# Fitting a nanobody to a minor capsid protein

This site on the minor capsid protein posed a mixed chemical problem. Aliphatic and aromatic side chains lay among charged ones, across helices, strands and loops, so a binder had to cover greasy surface without stranding polar groups away from water.

Target sequence: MILVQELIHDPDFCDTFQLIRRVGSEWERGEQIVQTETLTLEGIISPATSKDIEMLPEGDRQTGMKAFYADVPMRLTDTEETSDVCVYRGKQYKLLQVFDYSSNGYYKAIGTMVGDADGV

Starting nanobody: QLQLVESGGGLVQPGGSLRLSCAASGFTSIVLLDAWVRQPHGKGLEYIATIQVEKDKKYYSDSVKGRFTISRDNAKNTLYLQMNSLKPEDTAMYYCARLVIEGGGLEAYKGQGTQVTVSS

Backbone model:
């Protein structure tokens, strides 16, 4: 049997994307300065399937959403500011849903492309 | 139902060539990656060539780089491995493998294999 993790973790077998993660914030002259770190992950990036879209609330469904598969978890929290953001081919994707498939060796996230206004 | 069937193996002299084929049938899922994997008798699996379907990105292990070529014929849903300058250490069972998106997750498939024997 071939394990998905053996295929997904190796940069020779998969693509790469970045994960932008908020790690803290500090105040400067009355403004909050958010601190982030950027991780480079090896994994699979594909169009979201119809099944992926059907699992979202109707108001969140969009064309052009992507699924991200990696061997590290991707974080979705109550607020956009503290959730991870996936970056692939120069586009940012706000996460809408995450899945723990670690029993099969990977994690999955569904993201929608965000405009430049969200994270300028 | 879902099947990967390898063919083209056989007995060949050192320095010779073989072309392996892998016919895929029953797959209705999005195909992410096709691979050739070999297993010498009594040893583990070695991933020797991959092709990321939508990205047209290929990988070769150092043991076969420059001698083997992976390709696909999408119209026939067939994967190929052209093997040139064969060596006795290339003797192994050769399997094709396929990574797909199925049921909202990743699934990996492997065929039953075709034997390649390189001997004088």
């Amino acid at each position: 049997m071939i394990l998905v993790q053996e295929l997904i973790h190796d940069p020779d077998f998969c693509d790469t994307f970045q994960l932008i993660r908020r790690v803290g914030s500090e105040w400067e002259r009355g403004e909050q300065i958010v601190q982030t770190e950027t991780l480079t992950l090896e994994g699979i990036i594909s169009p979201a399937t119809s099944k992926d879209i059907e699992m979202l609330p109707e108001g969140d469904r969009q064309t052009g959403m992507k699924a991200f598969y990696a061997d590290v978890p991707m974080r979705l929290t109550d607020t956009e500011e503290t959730s991870d953001v996936c970056v692939y081919r120069g586009k940012q994707y706000k996460l809408l849903q995450v899945f723990d498939y670690s029993s099969n060796g990977y994690y999955k996230a569904i993201g929608t492309m965000v405009g430049d206004a969200d994270g300028v | 139902q879902l099947q990967l069937v390898e063919s083209g193996g056989g007995l060949v002299q050192p320095g010779g060539s073989l072309r392996l084929s892998c016919a895929a049938s029953g797959f209705t899922s999005i195909v992410l990656l096709d691979a050739w994997v070999r297993q010498p008798h009594g040893k583990g699996l070695e991933y020797i060539a991959t092709i990321q379907v939508e990205k047209d990105k290929k990988y070769y292990s150092d043991s076969v780089k420059g001698r083997f070529t992976i390709s696909r014929d999408n119209a026939k849903n067939t994967l190929y491995l052209q093997m040139n300058s064969l060596k006795p250490e290339d003797t192994a069972m050769y399997y094709c493998a396929r990574l797909v998106i199925e049921g909202g997750g990743l699934e990996a498939y492997k065929g039953q294999g075709t034997q390649v024997t390189v001997s004088s």

All structures and binding effects here were predicted by computation, and none was measured. Numbering runs sequentially along each chain rather than by an antibody scheme, and every mutation was in the binder.

## Variant 1: Gly103 to Gln, Leu106 to Tyr

In the binder's CDR3 loop, Gly103 grazed target Lys51, while Leu106 rested on target Val4, Tyr69 and Tyr106, its backbone hydrogen-bonding to the last. Predicted affinity after these mutations stood far below that of the start. No reliable pose emerged, so crowding by the larger side chains remained a guess.

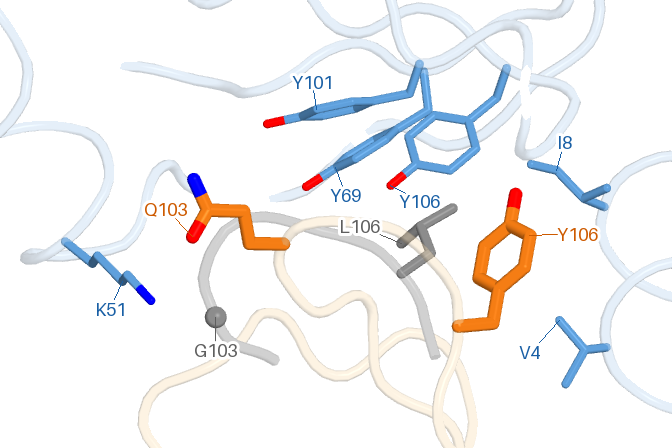
Leu106 to Tyr and Gly103 to Gln, with old side chains gray, new ones orange and target residues, including Val4, Lys51 and Tyr69, blue. Here and below, any dashes link polar atoms that lie close in one sampled model; the text follows the consensus of the predictions, so the two can differ.

## Variant 2: Leu33 to Phe, Gln52 to Asn, Lys55 to Arg

Leu33 lay against target Phe13, Gln52 skimmed target residues 12 to 15, and Lys55 formed a salt bridge with target Asp15. With these mutations applied, binding was expected to persist about unchanged. Phe33 added contact with target Ile44, while Arg55 kept the bridge but approached the positive target Arg89. Binder Tyr47 lost its hydrogen bond to target Glu6. Gains and costs may have cancelled.

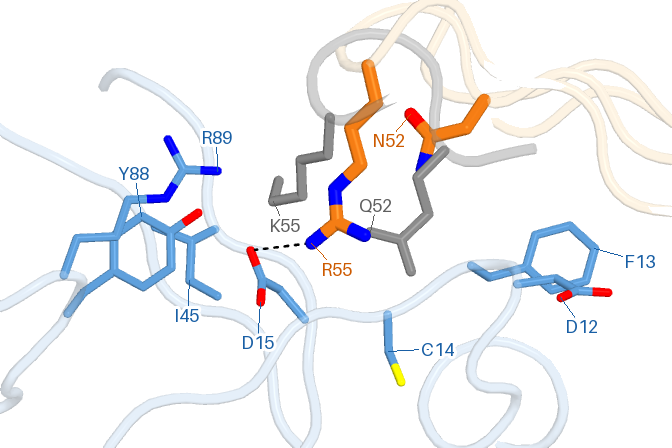
Lys55 to Arg and Gln52 to Asn near target Phe13, Asp15 and Arg89.

## Variant 3: Gln52 to Lys, Lys55 to Arg, Asp56 to Gly

In CDR2, Gln52 touched lightly, Lys55 paired with target Asp15, and Asp56 had no lasting partner. Following the mutations, modelled binding was essentially unaltered. Lys52 stayed marginal, Gly56 stayed free, and Arg55 traded the salt bridge for contact with target Arg89, suggesting that the bridge was replaceable.

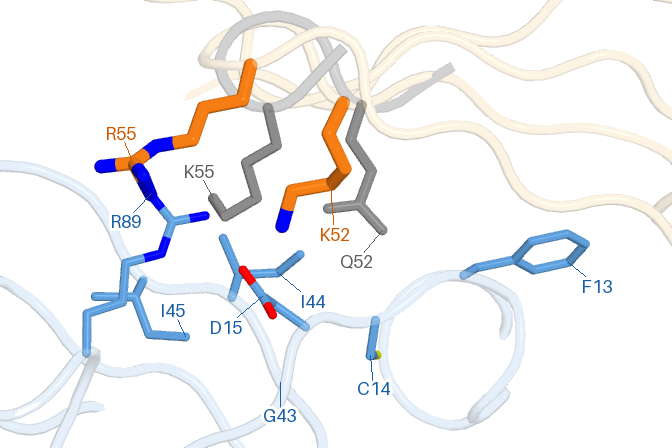
Gln52 to Lys and Lys55 to Arg near target Phe13, Asp15 and Arg89.

## Variant 4: Leu33 to Ile, Tyr59 to Ser, Ala108 to Asp

Leu33, Tyr59 and Ala108 touched target Phe13, Asp12 and Ile2, respectively. Together, these changes increased the binder's predicted affinity, making this the running best. Asp108 hydrogen-bonded to the backbone of target Leu3 and Val4, Ile33 met target Ile44, and Ser59 bonded to the backbone of target Asp12. A carboxylate suits exposed backbone amides at the start of a helix, so Asp108 plausibly helped, though its effect was not isolated.

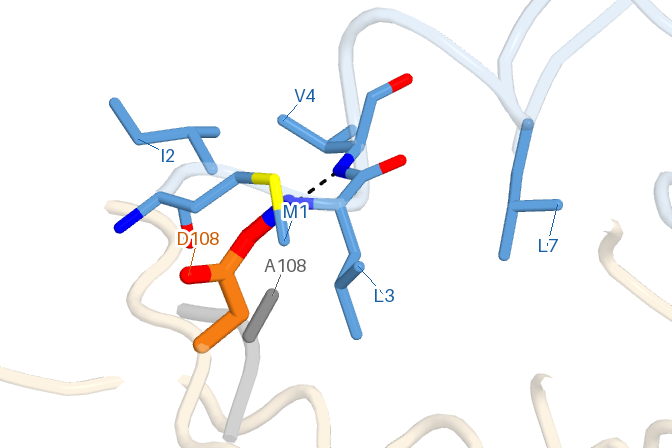
Ala108 to Asp beside target Met1, Ile2, Leu3 and Val4.

## Variant 5: Ile33 to Gly, Lys58 to Pro, Ser59 to Tyr

Ile33 leaned on target Ile44, Lys58 had no stable contact, and Ser59 engaged target Asp12 and Phe13. Computed affinity after the mutations stood above that of the running best, and all three were kept. Tyr59 returned to target Asp12, and Pro58 stayed uninvolved. Gly33 only brushed target Phe13, but binder Gln52 and Leu99 now pressed on that ring, perhaps because removing a side chain let it settle differently.

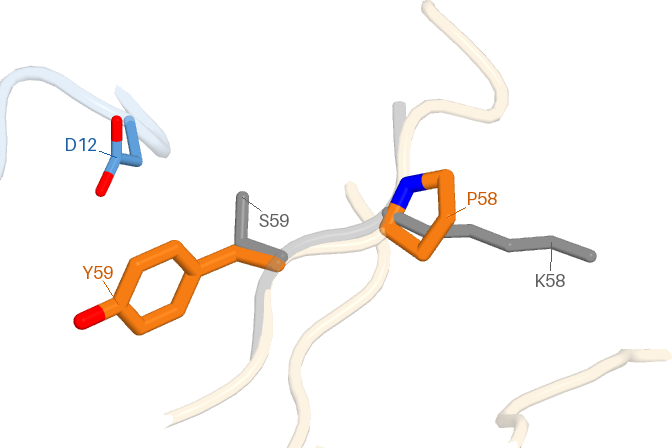
Ser59 to Tyr and Lys58 to Pro near target Asp12, with the old binder laid onto the new pose.

## Variant 6: Gly33 to Lys, Gln52 to Arg

Gly33 lay near target Phe13, and Gln52 rested against it. With both mutations applied, binding was expected to weaken sharply. The complex could not be placed with confidence. Two long, positive side chains may have been poor neighbours for the ring and for each other.

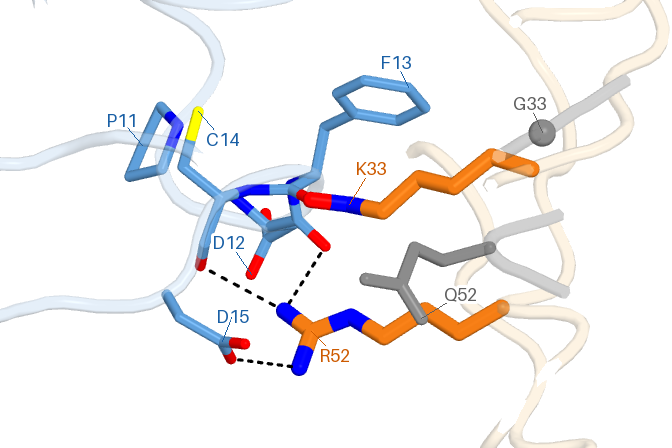
Gln52 to Arg and Gly33 to Lys around target Asp12, Phe13 and Asp15.

## Variant 7: Gln52 to Arg, Lys55 to Arg, Asp108 to Ala

Gln52 touched target Phe13, Lys55 bonded to target Cys14 and Asp15, and Asp108 held the backbone of target Ile2, Leu3 and Val4. Following the mutations, predicted binding was reduced. Both arginines formed salt bridges with target Asp15, but Ala108 lacked the backbone bonds, and binder Tyr47 left target Ile2 and Leu3. The loosened N-terminus probably outweighed the added charge pairing.

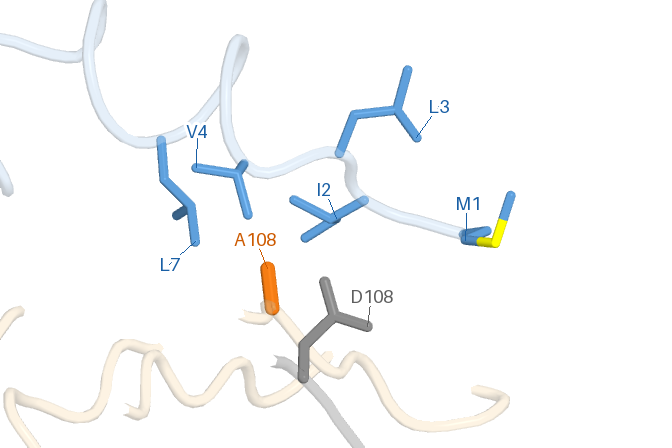
Asp108 to Ala beside target Ile2, Leu3 and Val4.

## Variant 8: Leu99 to Thr, Asp108 to Leu

Leu99 contacted target Phe13, and Asp108 gripped the target's N-terminal backbone. These changes greatly decreased the binder's modelled affinity. There was no trustworthy pose, but threonine offers less nonpolar surface and leucine's side chain cannot accept hydrogen bonds, so either could have contributed.

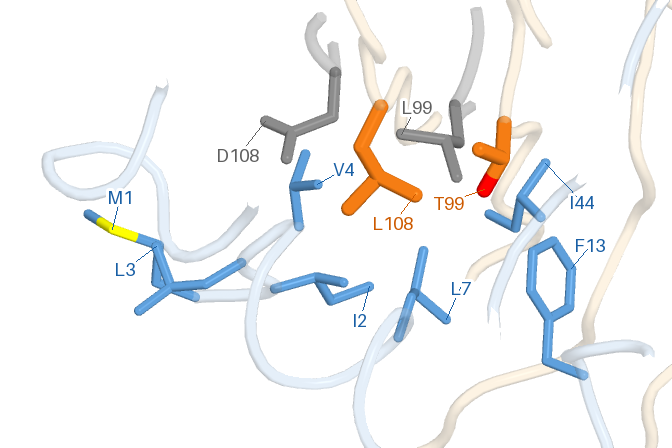
Asp108 to Leu and Leu99 to Thr near target Leu3, Val4 and Phe13.

## Variant 9: Leu106 to Trp, Asp108 to Trp

Leu106 sat among target Val4, Tyr69 and Tyr106, with Asp108 at the neighbouring target N-terminus. Predicted affinity after the mutations stood far below that of the running best. No dependable structure resulted. The indoles may have been too bulky, and Trp108 also removed the carboxylate.

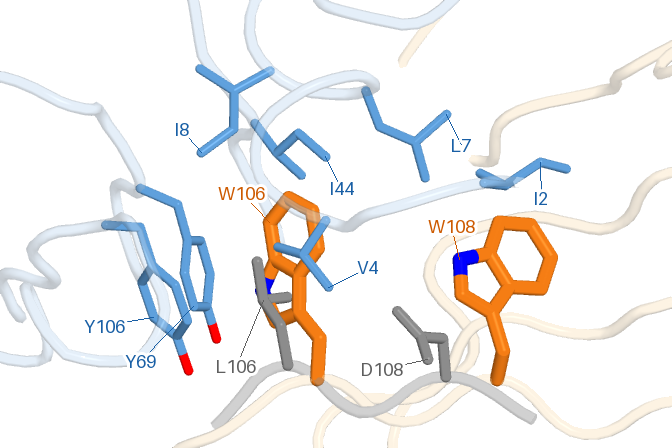
Leu106 to Trp and Asp108 to Trp near target Ile2, Val4, Tyr69 and Tyr106.

## Variant 10: Ile101 to Val, Gly104 to Ala

Ile101 lay on target Tyr69, and the Gly104 backbone hydrogen-bonded to target Lys108. With these mutations applied, binding was expected to weaken. Ala104 gained contact with target Met55 and a backbone bond to target Tyr101, but Val101 scarcely reached target Tyr69. The lost packing seemed the likelier cause.

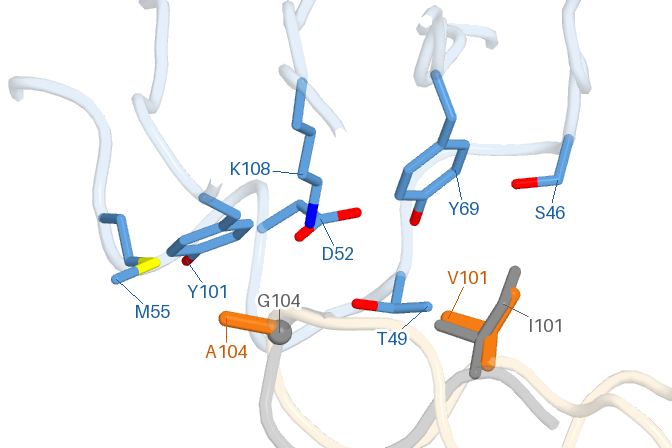
Gly104 to Ala and Ile101 to Val near target Met55, Tyr69 and Lys108.

## Variant 11: Gln52 to Asn, Lys55 to Arg, Asp108 to Ala

Gln52 met target Phe13, Lys55 held target Cys14 and Asp15, and Asp108 bound the target's N-terminus. Following the mutations, computed binding was greatly reduced. Arg55 preserved lysine's interactions, but Asn52 and Ala108 made only glancing contacts, and binder Tyr47 again left target Ile2 and Leu3. Asn52 and Arg55 had been tolerated in variant 2, which pointed to the loss of Asp108, although the backgrounds differed.

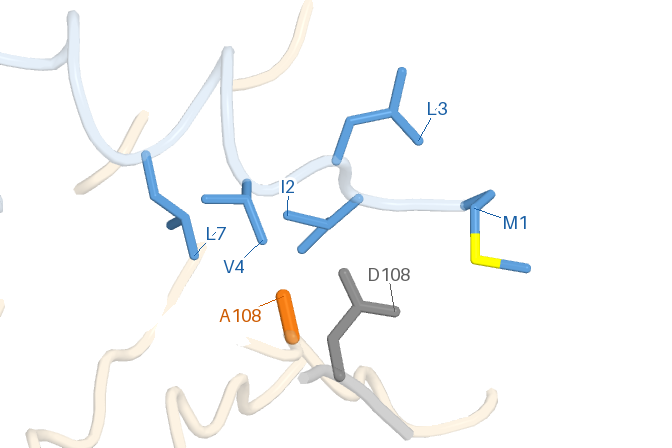
Asp108 to Ala near target Ile2, Val4 and Leu7.

## Variant 12: Tyr59 to Asn, Gly105 to Trp

Tyr59 rested on target Asp12, while Gly105 skirted target Tyr101, Tyr106 and Lys108. These changes sharply decreased the binder's predicted affinity. Asn59 kept its partner, Trp105 met target Tyr101, and binder Thr50 lost target Phe13. The contacts did not explain so large a drop.

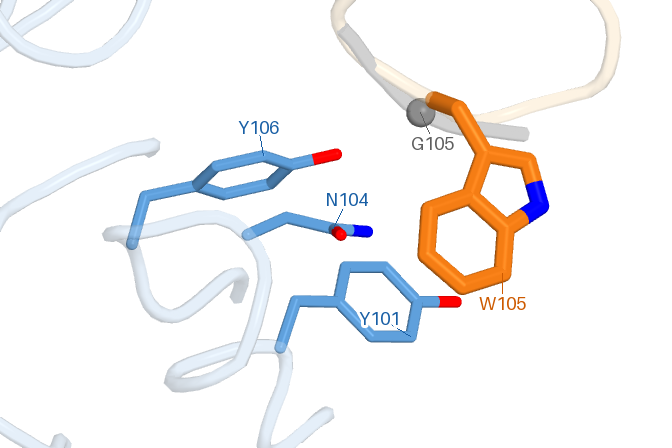
Gly105 to Trp beside target Tyr101, Asn104 and Tyr106.

## Variant 13: Gln52 to Asn, Lys55 to Tyr

Gln52 lay against target Phe13, and Lys55 bonded to target Asp15 and the Cys14 backbone. Modelled affinity after the mutations stood above that of the running best, and both were carried forward. Asn52 kept the packing and added a hydrogen bond to the target Phe13 backbone, while Tyr55 bonded to target Asp15 and Arg89. A neutral hydroxyl may have suited these opposite charges better than a cation did.

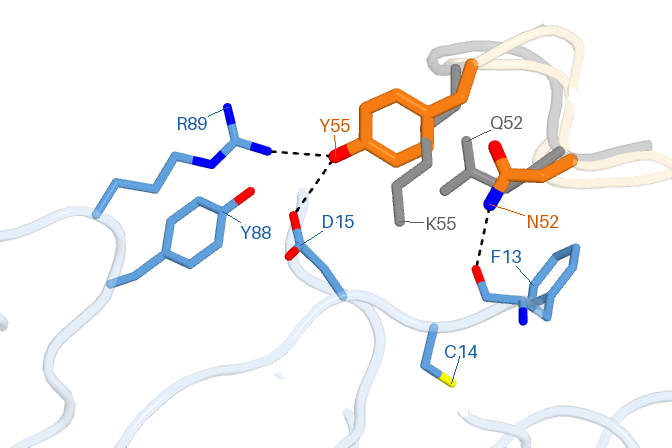
Lys55 to Tyr and Gln52 to Asn near target Phe13, Asp15 and Arg89.

## Variant 14: Tyr59 to Ile, Gly104 to Leu

Tyr59 covered target Asp12 and Phe13, whereas Gly104 offered only its backbone bond to target Lys108. With both mutations applied, binding was expected to strengthen, and this became the running best. Ile59 retained both partners, and binder Lys57 gained a bond to the target Asp12 backbone. Leu104 added packing against target Lys51 and Met55 and a backbone bond to target Tyr101. Burying more nonpolar surface probably helped, though neither mutation was tested alone.

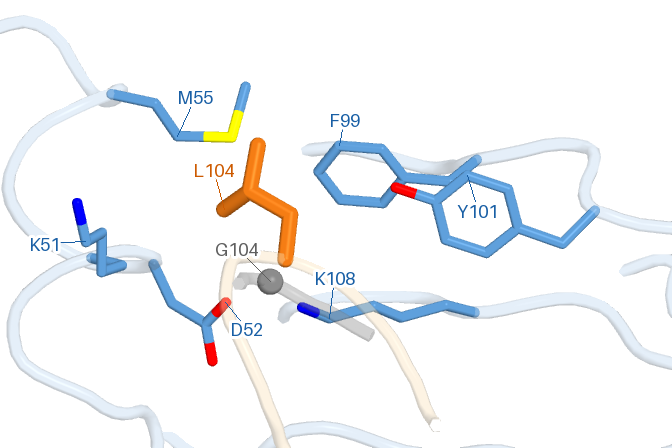
Gly104 to Leu among target Lys51, Met55, Tyr101 and Lys108.

## Variant 15: Leu104 to Tyr, Gly105 to Asp

Leu104 nestled against target Lys51 and Met55, and Gly105 lightly touched target Tyr101, Tyr106 and Lys108. Following the mutations, predicted binding was severely reduced. No convincing pose was found. As in variant 12, Gly105 had been replaced, hinting that the loop needed its small size or flexibility, though Tyr104 may also have fitted poorly.

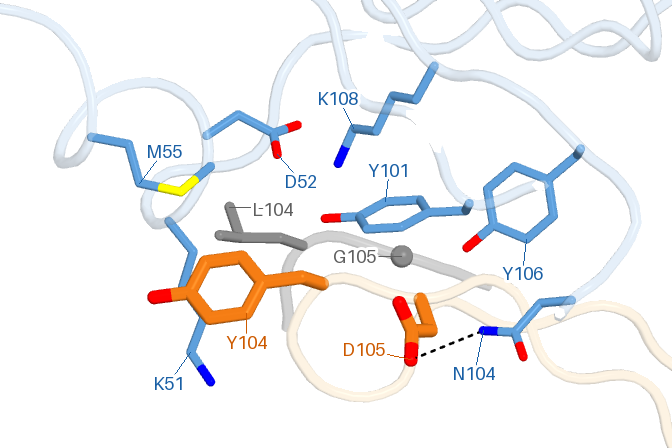
Leu104 to Tyr and Gly105 to Asp near target Lys51, Met55 and Tyr101.

## Variant 16: Ala35 to Phe, Tyr55 to Trp

Ala35 touched target Leu3, and Tyr55 linked target Asp15 and Arg89. These changes greatly decreased the binder's computed affinity. Trp55 lay on target Asp15 with neither hydrogen bond. Phe35 reached target Leu7 and Phe13, but binder Thr50, Lys57 and Ile59 each lost a contact, suggesting that added bulk had disturbed the fit.

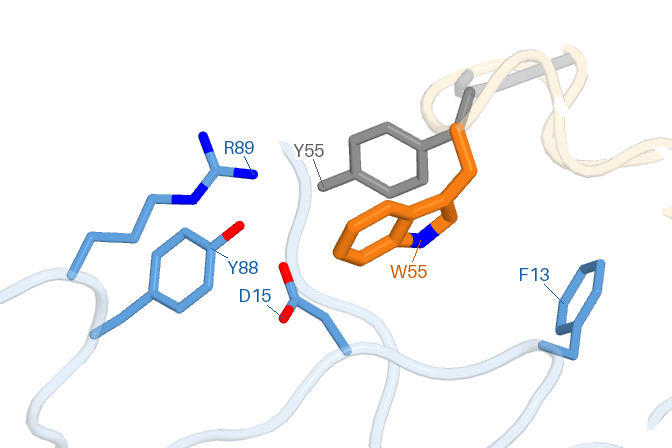
Tyr55 to Trp beside target Asp15, Tyr88 and Arg89.

## The overall best and what the predictions favored

Variant 14 was the overall best, with predicted binding far better than that of the start. It differed by Gly33, Asn52, Tyr55, Pro58, Ile59, Leu104 and Asp108.

Final sequence: QLQLVESGGGLVQPGGSLRLSCAASGFTSIVLGDAWVRQPHGKGLEYIATINVEYDKPIYSDSVKGRFTISRDNAKNTLYLQMNSLKPEDTAMYYCARLVIEGLGLEDYKGQGTQVTVSS

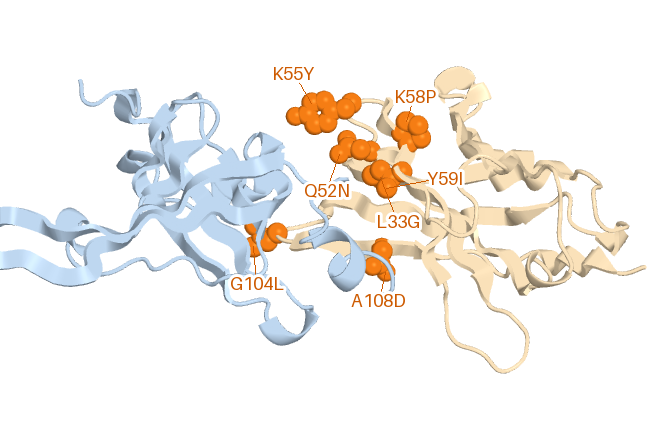
The final complex, with the target pale blue, the binder pale orange and side chains that differ from the start as orange spheres.

The predictions favored aspartate at binder position 108 to hold the target's N-terminal backbone, with binder Ala35, Tyr47 and Ala97 packing nearby. Around target Phe13, they favored moderately sized binder residues (Thr50, Asn52, Ile59 and Leu99), with a neutral hydrogen-bonding tyrosine at 55 between target Asp15 and Arg89. In CDR3, they favored aliphatic side chains at 101, 104 and 106, and glycine at 105.

They disfavored removing Asp108, pairing positive charges at 33 and 52, shortening 99 or 101, and placing large aromatics at 35 or 104 to 106. Every variant combined mutations, so each preference for a single position remained an inference.